The binder covers a patch of a YceI-like lipid/polyisoprenoid-binding protein from a Cyclobacteriaceae bacterium, where a stretch of strand, a helix and several loops come together. Everything said here about binding, structures and outcomes alike, is computed rather than measured.

The target sequence is: MKNILFLTLALIFGTSINSSAQKFNIDNEISSLTIFGTSTLHDWKLNAEKIIGNAEFEITGKKLKSIKALSIEVPVEPMKSGLDAIDSHMRTAMTANNSSVVTFILKEVTMLAQNTIGGYTVQANGNITIIKNTKPVALQATIEMKDDGSIRIFGETHINMTDYGVAPPQAEMGSIKTEDEVKVVFDVVFVK

The binder, 63 residues forming two helices, starts as: MSEEEEKEFKKMMEELEREFKELRKEYENKDDDEDEEEYDILSRILAQAMIPLQIFYELIKNQ

Backbone model:
């Protein structure tokens, strides 16, 4: 009887601990990623039309305990500007070149601190790959645990195009030179 | 990327560069505040189209 009671208690206790890693995927419809650049004349931007990603979050109750894995893929797409003919040609070319992907893979969480109920600051190291060039990055982001069980991660980071073998654009007219550094602003929502 | 797609990208890039050059020439000697604002708006539209296209071309070309 004591052994049966102990086994029953261990089963009940084991099943009431919600500290296992849970798998989430990005909801593209409510997520965004925008690349902002500067030039000698005008700023420019590039919106991600599609964001694919998954993560494993360790959650106990309503608290985020750790991020076990996270990866994001962003197909390279042109900014839809007001030039529909150009945007249409770019979409056709992008469909034909399915391998033009920018990825982020989380390597290590270096800090995870709770700031508010359901709100966290995270610092992390990861790898960004553009085509065949992979570089380590350190970034900081804010995490919101939403009431519907989704997890929003948002922030910004900076990269240099030349680190990935991309020459900053120049106009042959000599009037526009783009800066090498670009700002990546992200706001992604993970759902179960 | 096919050879035909690459030719179309290059053609679009050349057309945008030509339009920017023509816009710059049209406003080069104007010093009215209204003309400067119009140049700024039009050049922003052209740059916003041209710069992302050049970046995509570099990315796709190097595949």
């Amino acid at each position: 009887m004591k052994n049966i009671l102990f086994l029953t208690l261990a089963l009940i206790f084991g099943t009431s601990i919600n500290s296992s890693a849970q798998k989430f995927n990005i909801d593209n419809e409510i997520s965004s990623l925008t690349i902002f650049g500067t030039s000698t004349l005008h700023d420019w931007k590039l919106n991600a039309e599609k964001i694919i990603g998954n993560a494993e979050f360790e959650i106990t109750g309503k608290k985020l305990k750790s991020i076990k894995a996270l990866s994001i893929e962003v197909p390279v797409e042109p900014m839809k500007s007001g030039l529909d003919a150009i945007d249409s040609h770019m979409r056709t070319a992008m469909t034909a070149n399915n391998s033009s992907v920018v990825t982020f893979i989380l390597k290590e969480v270096t800090m995870l601190a709770q700031n508010t109920i359901g709100g966290y600051t995270v610092q992390a190291n990861g790898n960004i790959t553009i085509i065949k060039n992979t570089k380590p990055v350190a970034l900081q982001a804010t995490i919101e645990m939403k009431d519907d069980g989704s997890i929003r991660i948002f922030g910004e980071t900076h990269i240099n195009m030349t680190d990935y073998g991309v020459a900053p654009p120049q106009a042959e007219m000599g009037s526009i030179k783009t800066e090498d550094e670009v700002k990546v602003v992200f706001d992604v929502v993970f759902v179960k | 990327m096919s050879e035909e797609e690459e030719k179309e990208f290059k053609k679009m890039m050349e057309e945008l560069e030509r339009e920017f050059k023509e816009l710059r020439k049209e406003y080069e000697n104007k010093d009215d505040d209204e003309d400067e604002e119009e140049y700024d708006i039009l050049s922003r539209i052209l740059a916003q189209a041209m710069i992302p296209l050049q970046i995509f071309y570099e990315l796709i070309k190097n595949q």

Residues named by letter and number belong to the target, and binder residues are given by position. Each variant is compared with the baseline, the best design up to that point.

The starting design has no reliably modelled placement, so its residues have no known partners. The first variant changes F to N at position 56 and Q to M at position 63. Predicted affinity falls. The placement remains uncertain, and contacts cannot say why.

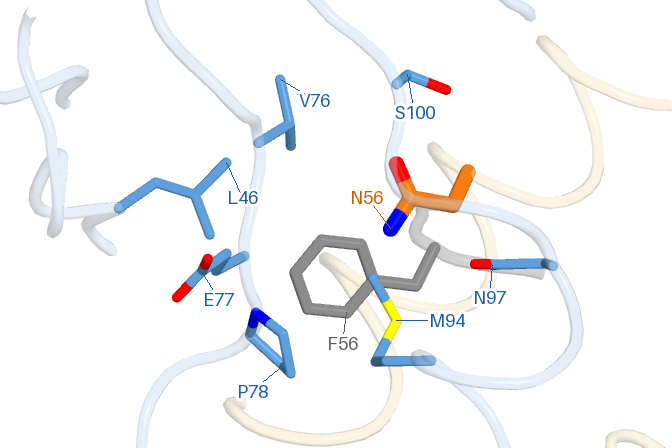
F to N at position 56 near target L46, V76 and P78, with the old side chain gray, the new one orange and target residues blue. These views use one predicted model apiece and draw its polar contacts as dashes; the text counts only contacts that most of the models share.

Again from the start, K to R at position 21 is paired with I to P at position 51. Predicted affinity drops, still without a settled pose. Proline inside the second helix may disturb its backbone hydrogen bonding.

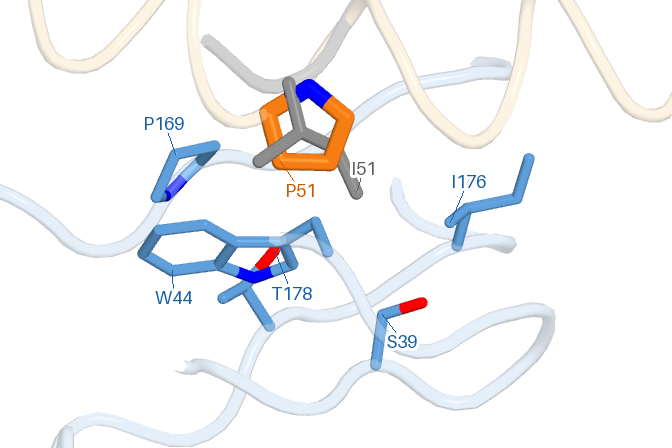
I to P at position 51, with target W44, P169 and T178.

Next come M to A at position 12 and E to Q at position 58, one in each helix. Predicted affinity rises, and this becomes the baseline. A defined pose emerges, with the alanine against H89 and the glutamine lying along V166 and A167, hydrogen-bonded to the A167 backbone. Unlike glutamate, glutamine can donate a hydrogen bond and carries no charge to bury, which may help here.

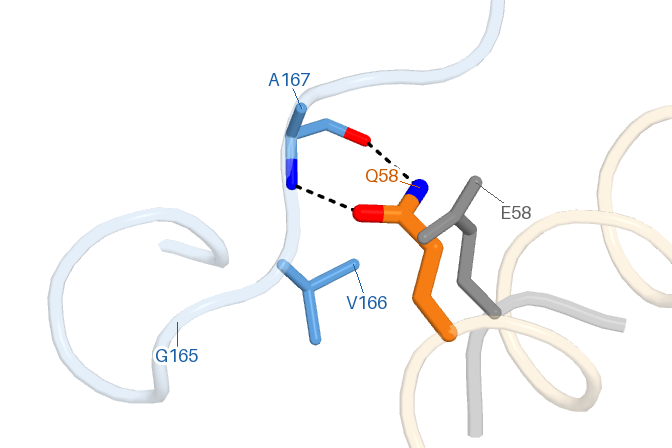
E to Q at position 58, with target V166 and A167.

The following variant combines E to Q at position 19, which has no consistent partner, with P to A at position 52, where proline rests on L46. Predicted affinity rises sharply, and both are kept. The new residues make only glancing contacts, glutamine with L83 and alanine with L46 and M79, but positions 50, 55 and 59 gain contacts with A171, L46 and V76, respectively. Removing proline plausibly lets the second helix seat better, though the substitutions are not tested apart.

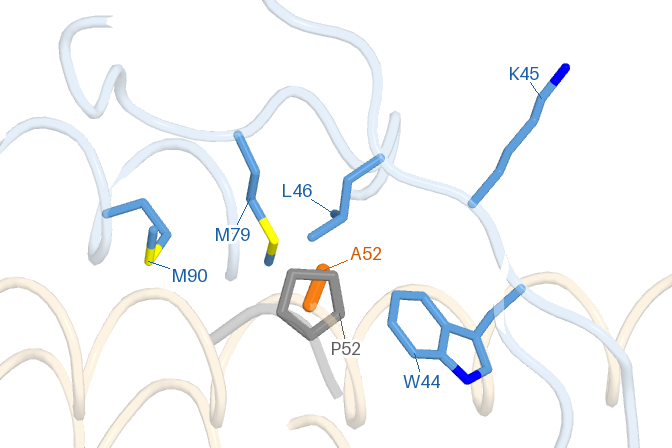
P to A at position 52, with target L46 and M79.

F to V at position 9 alters a contact with A93 and M94, while L to M at position 59 replaces a residue that touches V76 and I131 and bonds through its backbone to S100. Predicted affinity falls. Valine only grazes A93, and methionine keeps the nonpolar partners but loses the hydrogen bond. Either loss could matter.

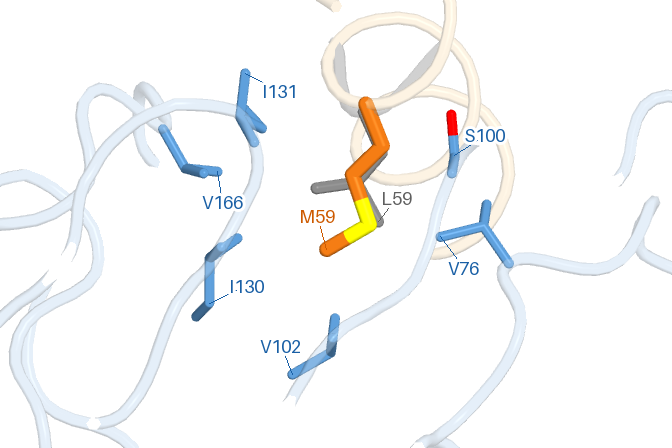
L to M at position 59, with target V76, S100 and I131.

L to M at position 59 returns, now with I to F at position 55, whose isoleucine sits against W44, L46 and P169. The result is lower predicted affinity. Phenylalanine adds M161 and V166, and methionine adds I130, yet positions 59 and 63 both lose hydrogen bonds to S100. The altered side chains may displace the end of the helix.

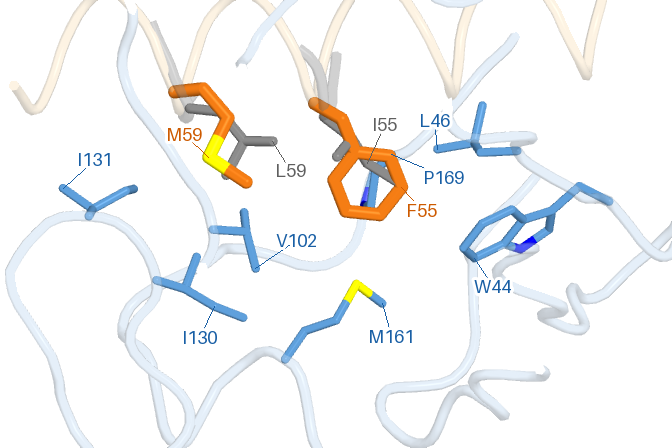
I to F at position 55 and L to M at position 59, with target W44, L46 and I131.

Three substitutions follow: E to L at position 5, which touches A93; Y to F at position 39, which has no regular partner; and A to Q at position 49, which brushes M79 and S81. Predicted affinity rises, and all three enter the baseline. Leucine covers both A93 and M94, a nonpolar surface that probably suits it better than glutamate. Phenylalanine stays off the interface, glutamine skims G82, L83 and A85, and position 17 gains a hydrogen bond to the E172 backbone. The credit cannot be divided.

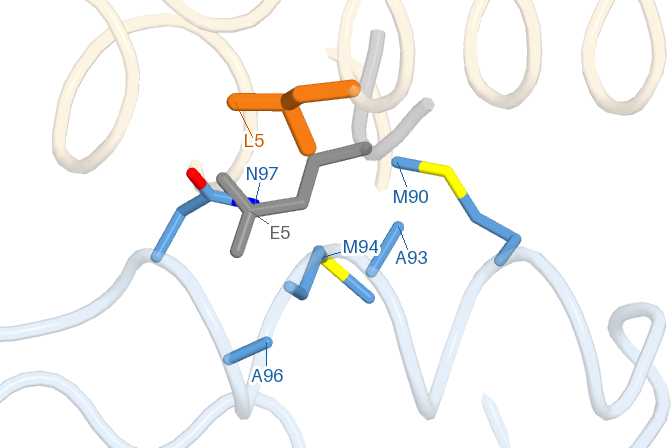
E to L at position 5, with target A93 and M94.

E to A at position 17 replaces the residue making that bond, which also touches A171 and lies near the like charge of E172. With it comes Q to V at position 49, in light contact with G82, L83 and A85. Predicted affinity falls steeply. Alanine loses the bond, valine settles against M79, S81 and L83, and the first helix gives up contacts with M90 and M94. Any relief of repulsion appears to be outweighed.

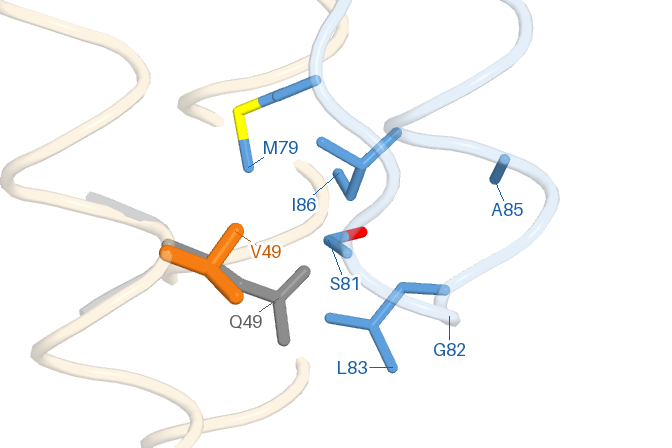
Q to V at position 49, with target M79, S81 and L83.

E to I at position 36 and E to L at position 38 replace residues with no lasting target contact. Predicted affinity is essentially unchanged, and the baseline stands. The new side chains find no partners either.

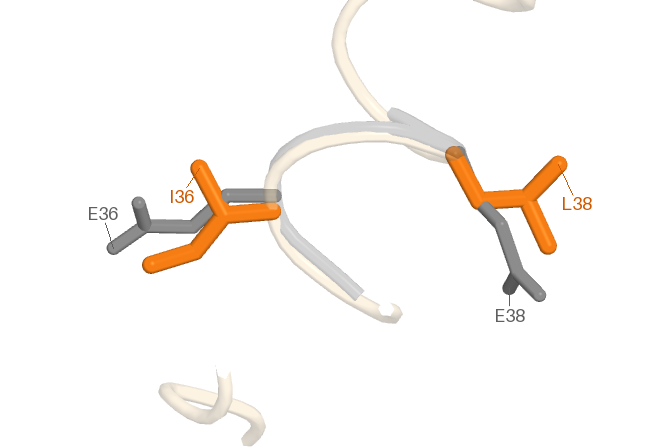
E to I at position 36 and E to L at position 38, with no target residue close enough to draw.

R to D at position 44 changes a residue that rests on H42 and hydrogen-bonds to H42 and the D43 backbone. It is joined by L to F at position 59, beside V76, I131 and S100. A large fall in predicted affinity follows. Aspartate still bonds to H42 but loses D43, whose charge it shares. Phenylalanine reaches V102 and I130 but, like methionine, forfeits the S100 bond, suggesting that leucine's shape fits better.

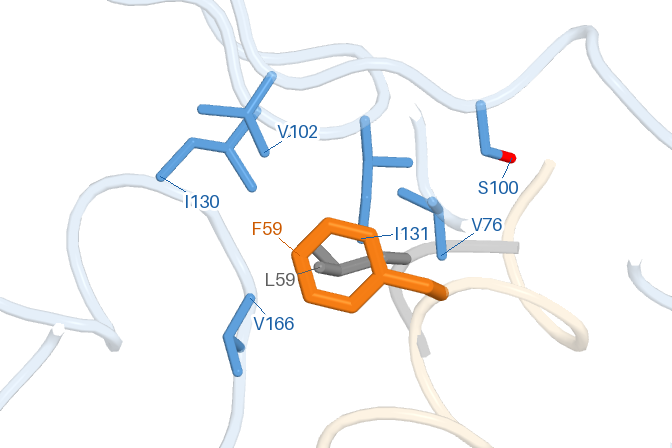
L to F at position 59, with target V76, S100, V102 and I130.

Another variant carries K to R at position 21, in marginal contact with E172, plus D to K at position 31 and D to E at position 33, both clear of the target. Predicted affinity holds about level, and none is kept. Arginine is as peripheral as lysine, and the other two remain unengaged.

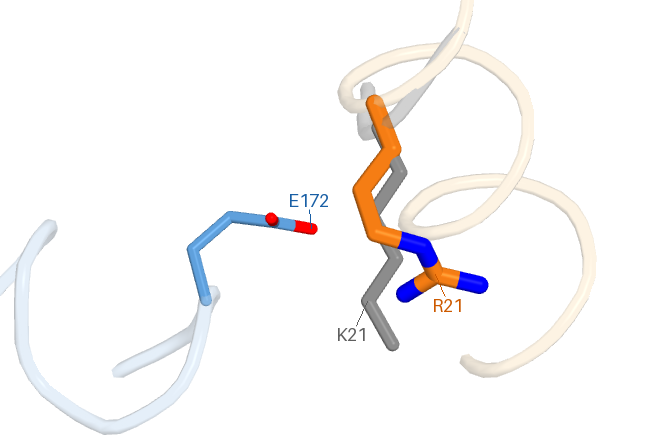
K to R at position 21, with target E172.

Q to W at position 48 replaces a residue that lies on W44 and hydrogen-bonds to the backbones of K45 and S81. Alongside it, I to V at position 60 shortens a side chain touching P78, M94, N97 and N98. Predicted affinity plunges, and the binder no longer has a dependable placement. A bulky indole probably cannot reproduce glutamine's bridge, though valine may also contribute.

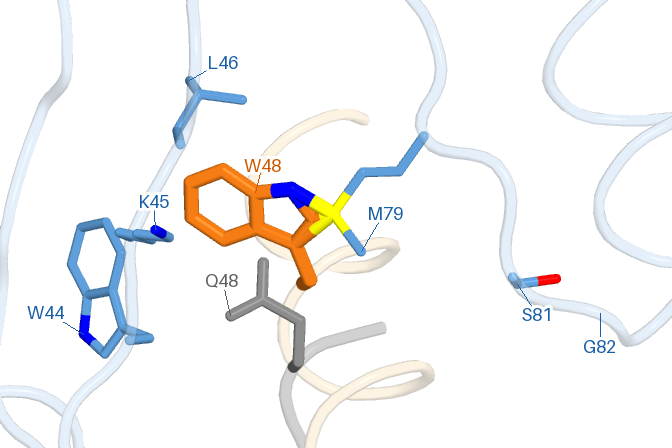
Q to W at position 48, with target W44, K45 and S81.

F to N at position 56 is now paired with Q to T at position 58. The phenylalanine nestles among L46, V76, P78, S81 and L83, and the glutamine lies on V166 and A167, bonding to the latter's backbone. Predicted affinity falls. The pose shifts, with asparagine touching M90 and bonding to the M79 backbone, and threonine meeting I131 and V166 without the A167 bond. A small polar residue seems a poor filler for the ring's largely nonpolar pocket.

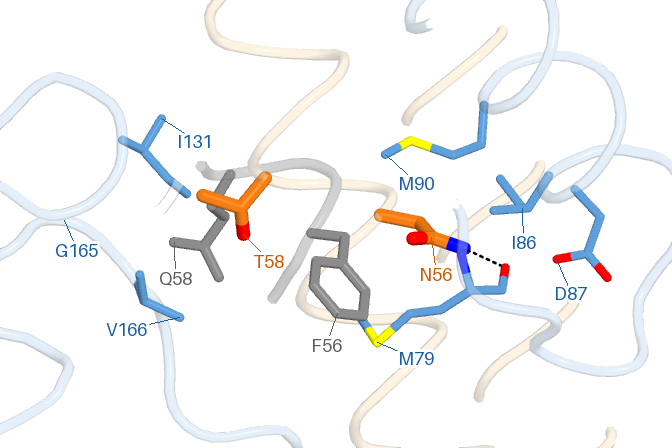
F to N at position 56 and Q to T at position 58, with target M79, M90, I131 and V166.

E to H at position 17 and Q to V at position 58 change the residues bonded to the backbones of E172 and A167. Predicted affinity drops markedly. Histidine only skims A171, E172 and M173, and valine retains just V166. Both bonds vanish, as with the earlier alanine and threonine, which suggests that polar groups with the right reach hold this loop.

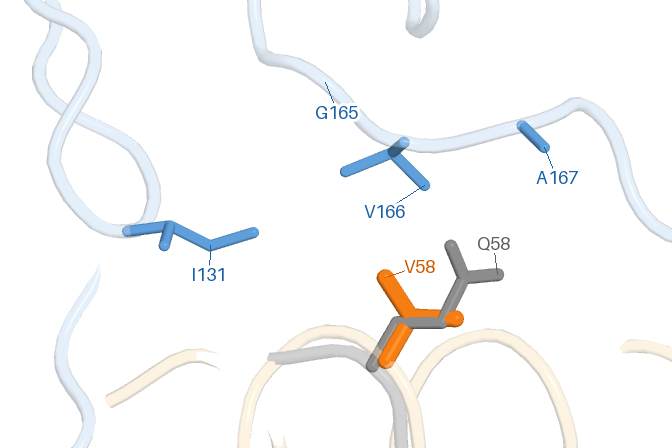
Q to V at position 58, with target V166 and A167.

Q to N at position 48 shortens the bridge across W44, K45 and S81, while I to P at position 51 replaces a contact with W44, P169 and T178. Predicted affinity falls a long way. Asparagine preserves those contacts, but proline loses T178, and the first helix loses contacts with M90 and M94. Helix distortion by proline is the likelier cause, though it is not isolated.

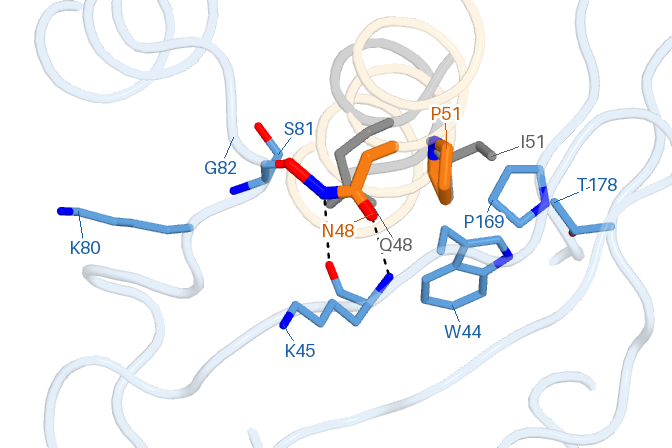
Q to N at position 48 and I to P at position 51, with target W44, K45, S81 and P169.

Q to L at position 49, at the edge of G82, L83 and A85, accompanies I to F at position 51, against W44, P169 and T178. Predicted affinity is far lower. Leucine moves onto M79 and S81, much as valine did, and phenylalanine spreads to S39, Q170, A171 and I176. Meanwhile the first helix loses contacts with M90, A93 and M94, so local gains may come at the expense of the overall fit.

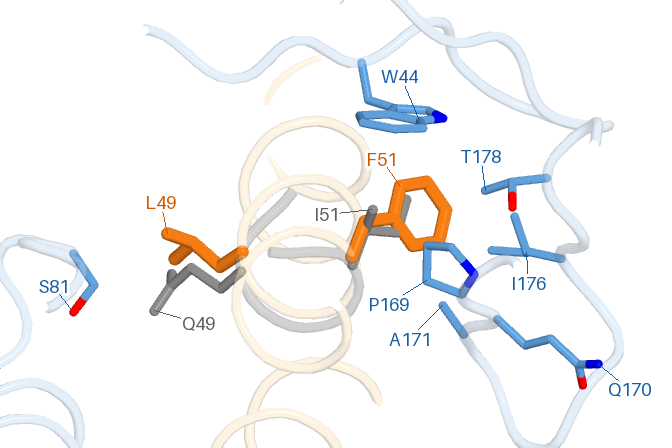
I to F at position 51 and Q to L at position 49, with target W44, S81, P169 and I176.

The best design is the baseline that adds leucine at position 5, phenylalanine at 39 and glutamine at 49 to the earlier alanines at 12 and 52 and glutamines at 19 and 58. Its modelled interface is confident, and its predicted affinity is far above that of the start.

Its sequence is: MSEELEKEFKKAMEELERQFKELRKEYENKDDDEDEEEFDILSRILAQQMIALQIFYQLIKNQ

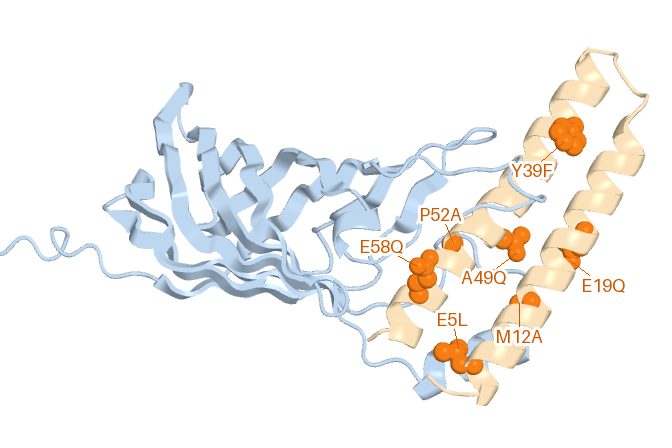
The whole final complex, with the target pale blue, the binder pale orange and side chains that differ from the start as orange spheres.

For this target, the predictions favor an unbroken second helix with a closely fitted nonpolar face: isoleucines at positions 51 and 55 against W44 and P169, a small residue at 52, phenylalanine at 56 among L46, V76 and P78, leucine at 59 by I131, and isoleucine at 60 by M94. On the first helix, nonpolar residues at 5, 9 and 12 cover M90, A93 and M94.

Around this core, the predictions favor long polar side chains that reach the target's backbone: glutamate at 17 for E172, arginine at 44 for D43, and glutamines at 48 for K45 and S81 and at 58 for A167. They disfavor proline within the second helix, larger rings at 48, 51, 55 or 59, and valine or leucine at 49, although each of these is tested only alongside other substitutions. Changes away from the interface, on their own, make little predicted difference.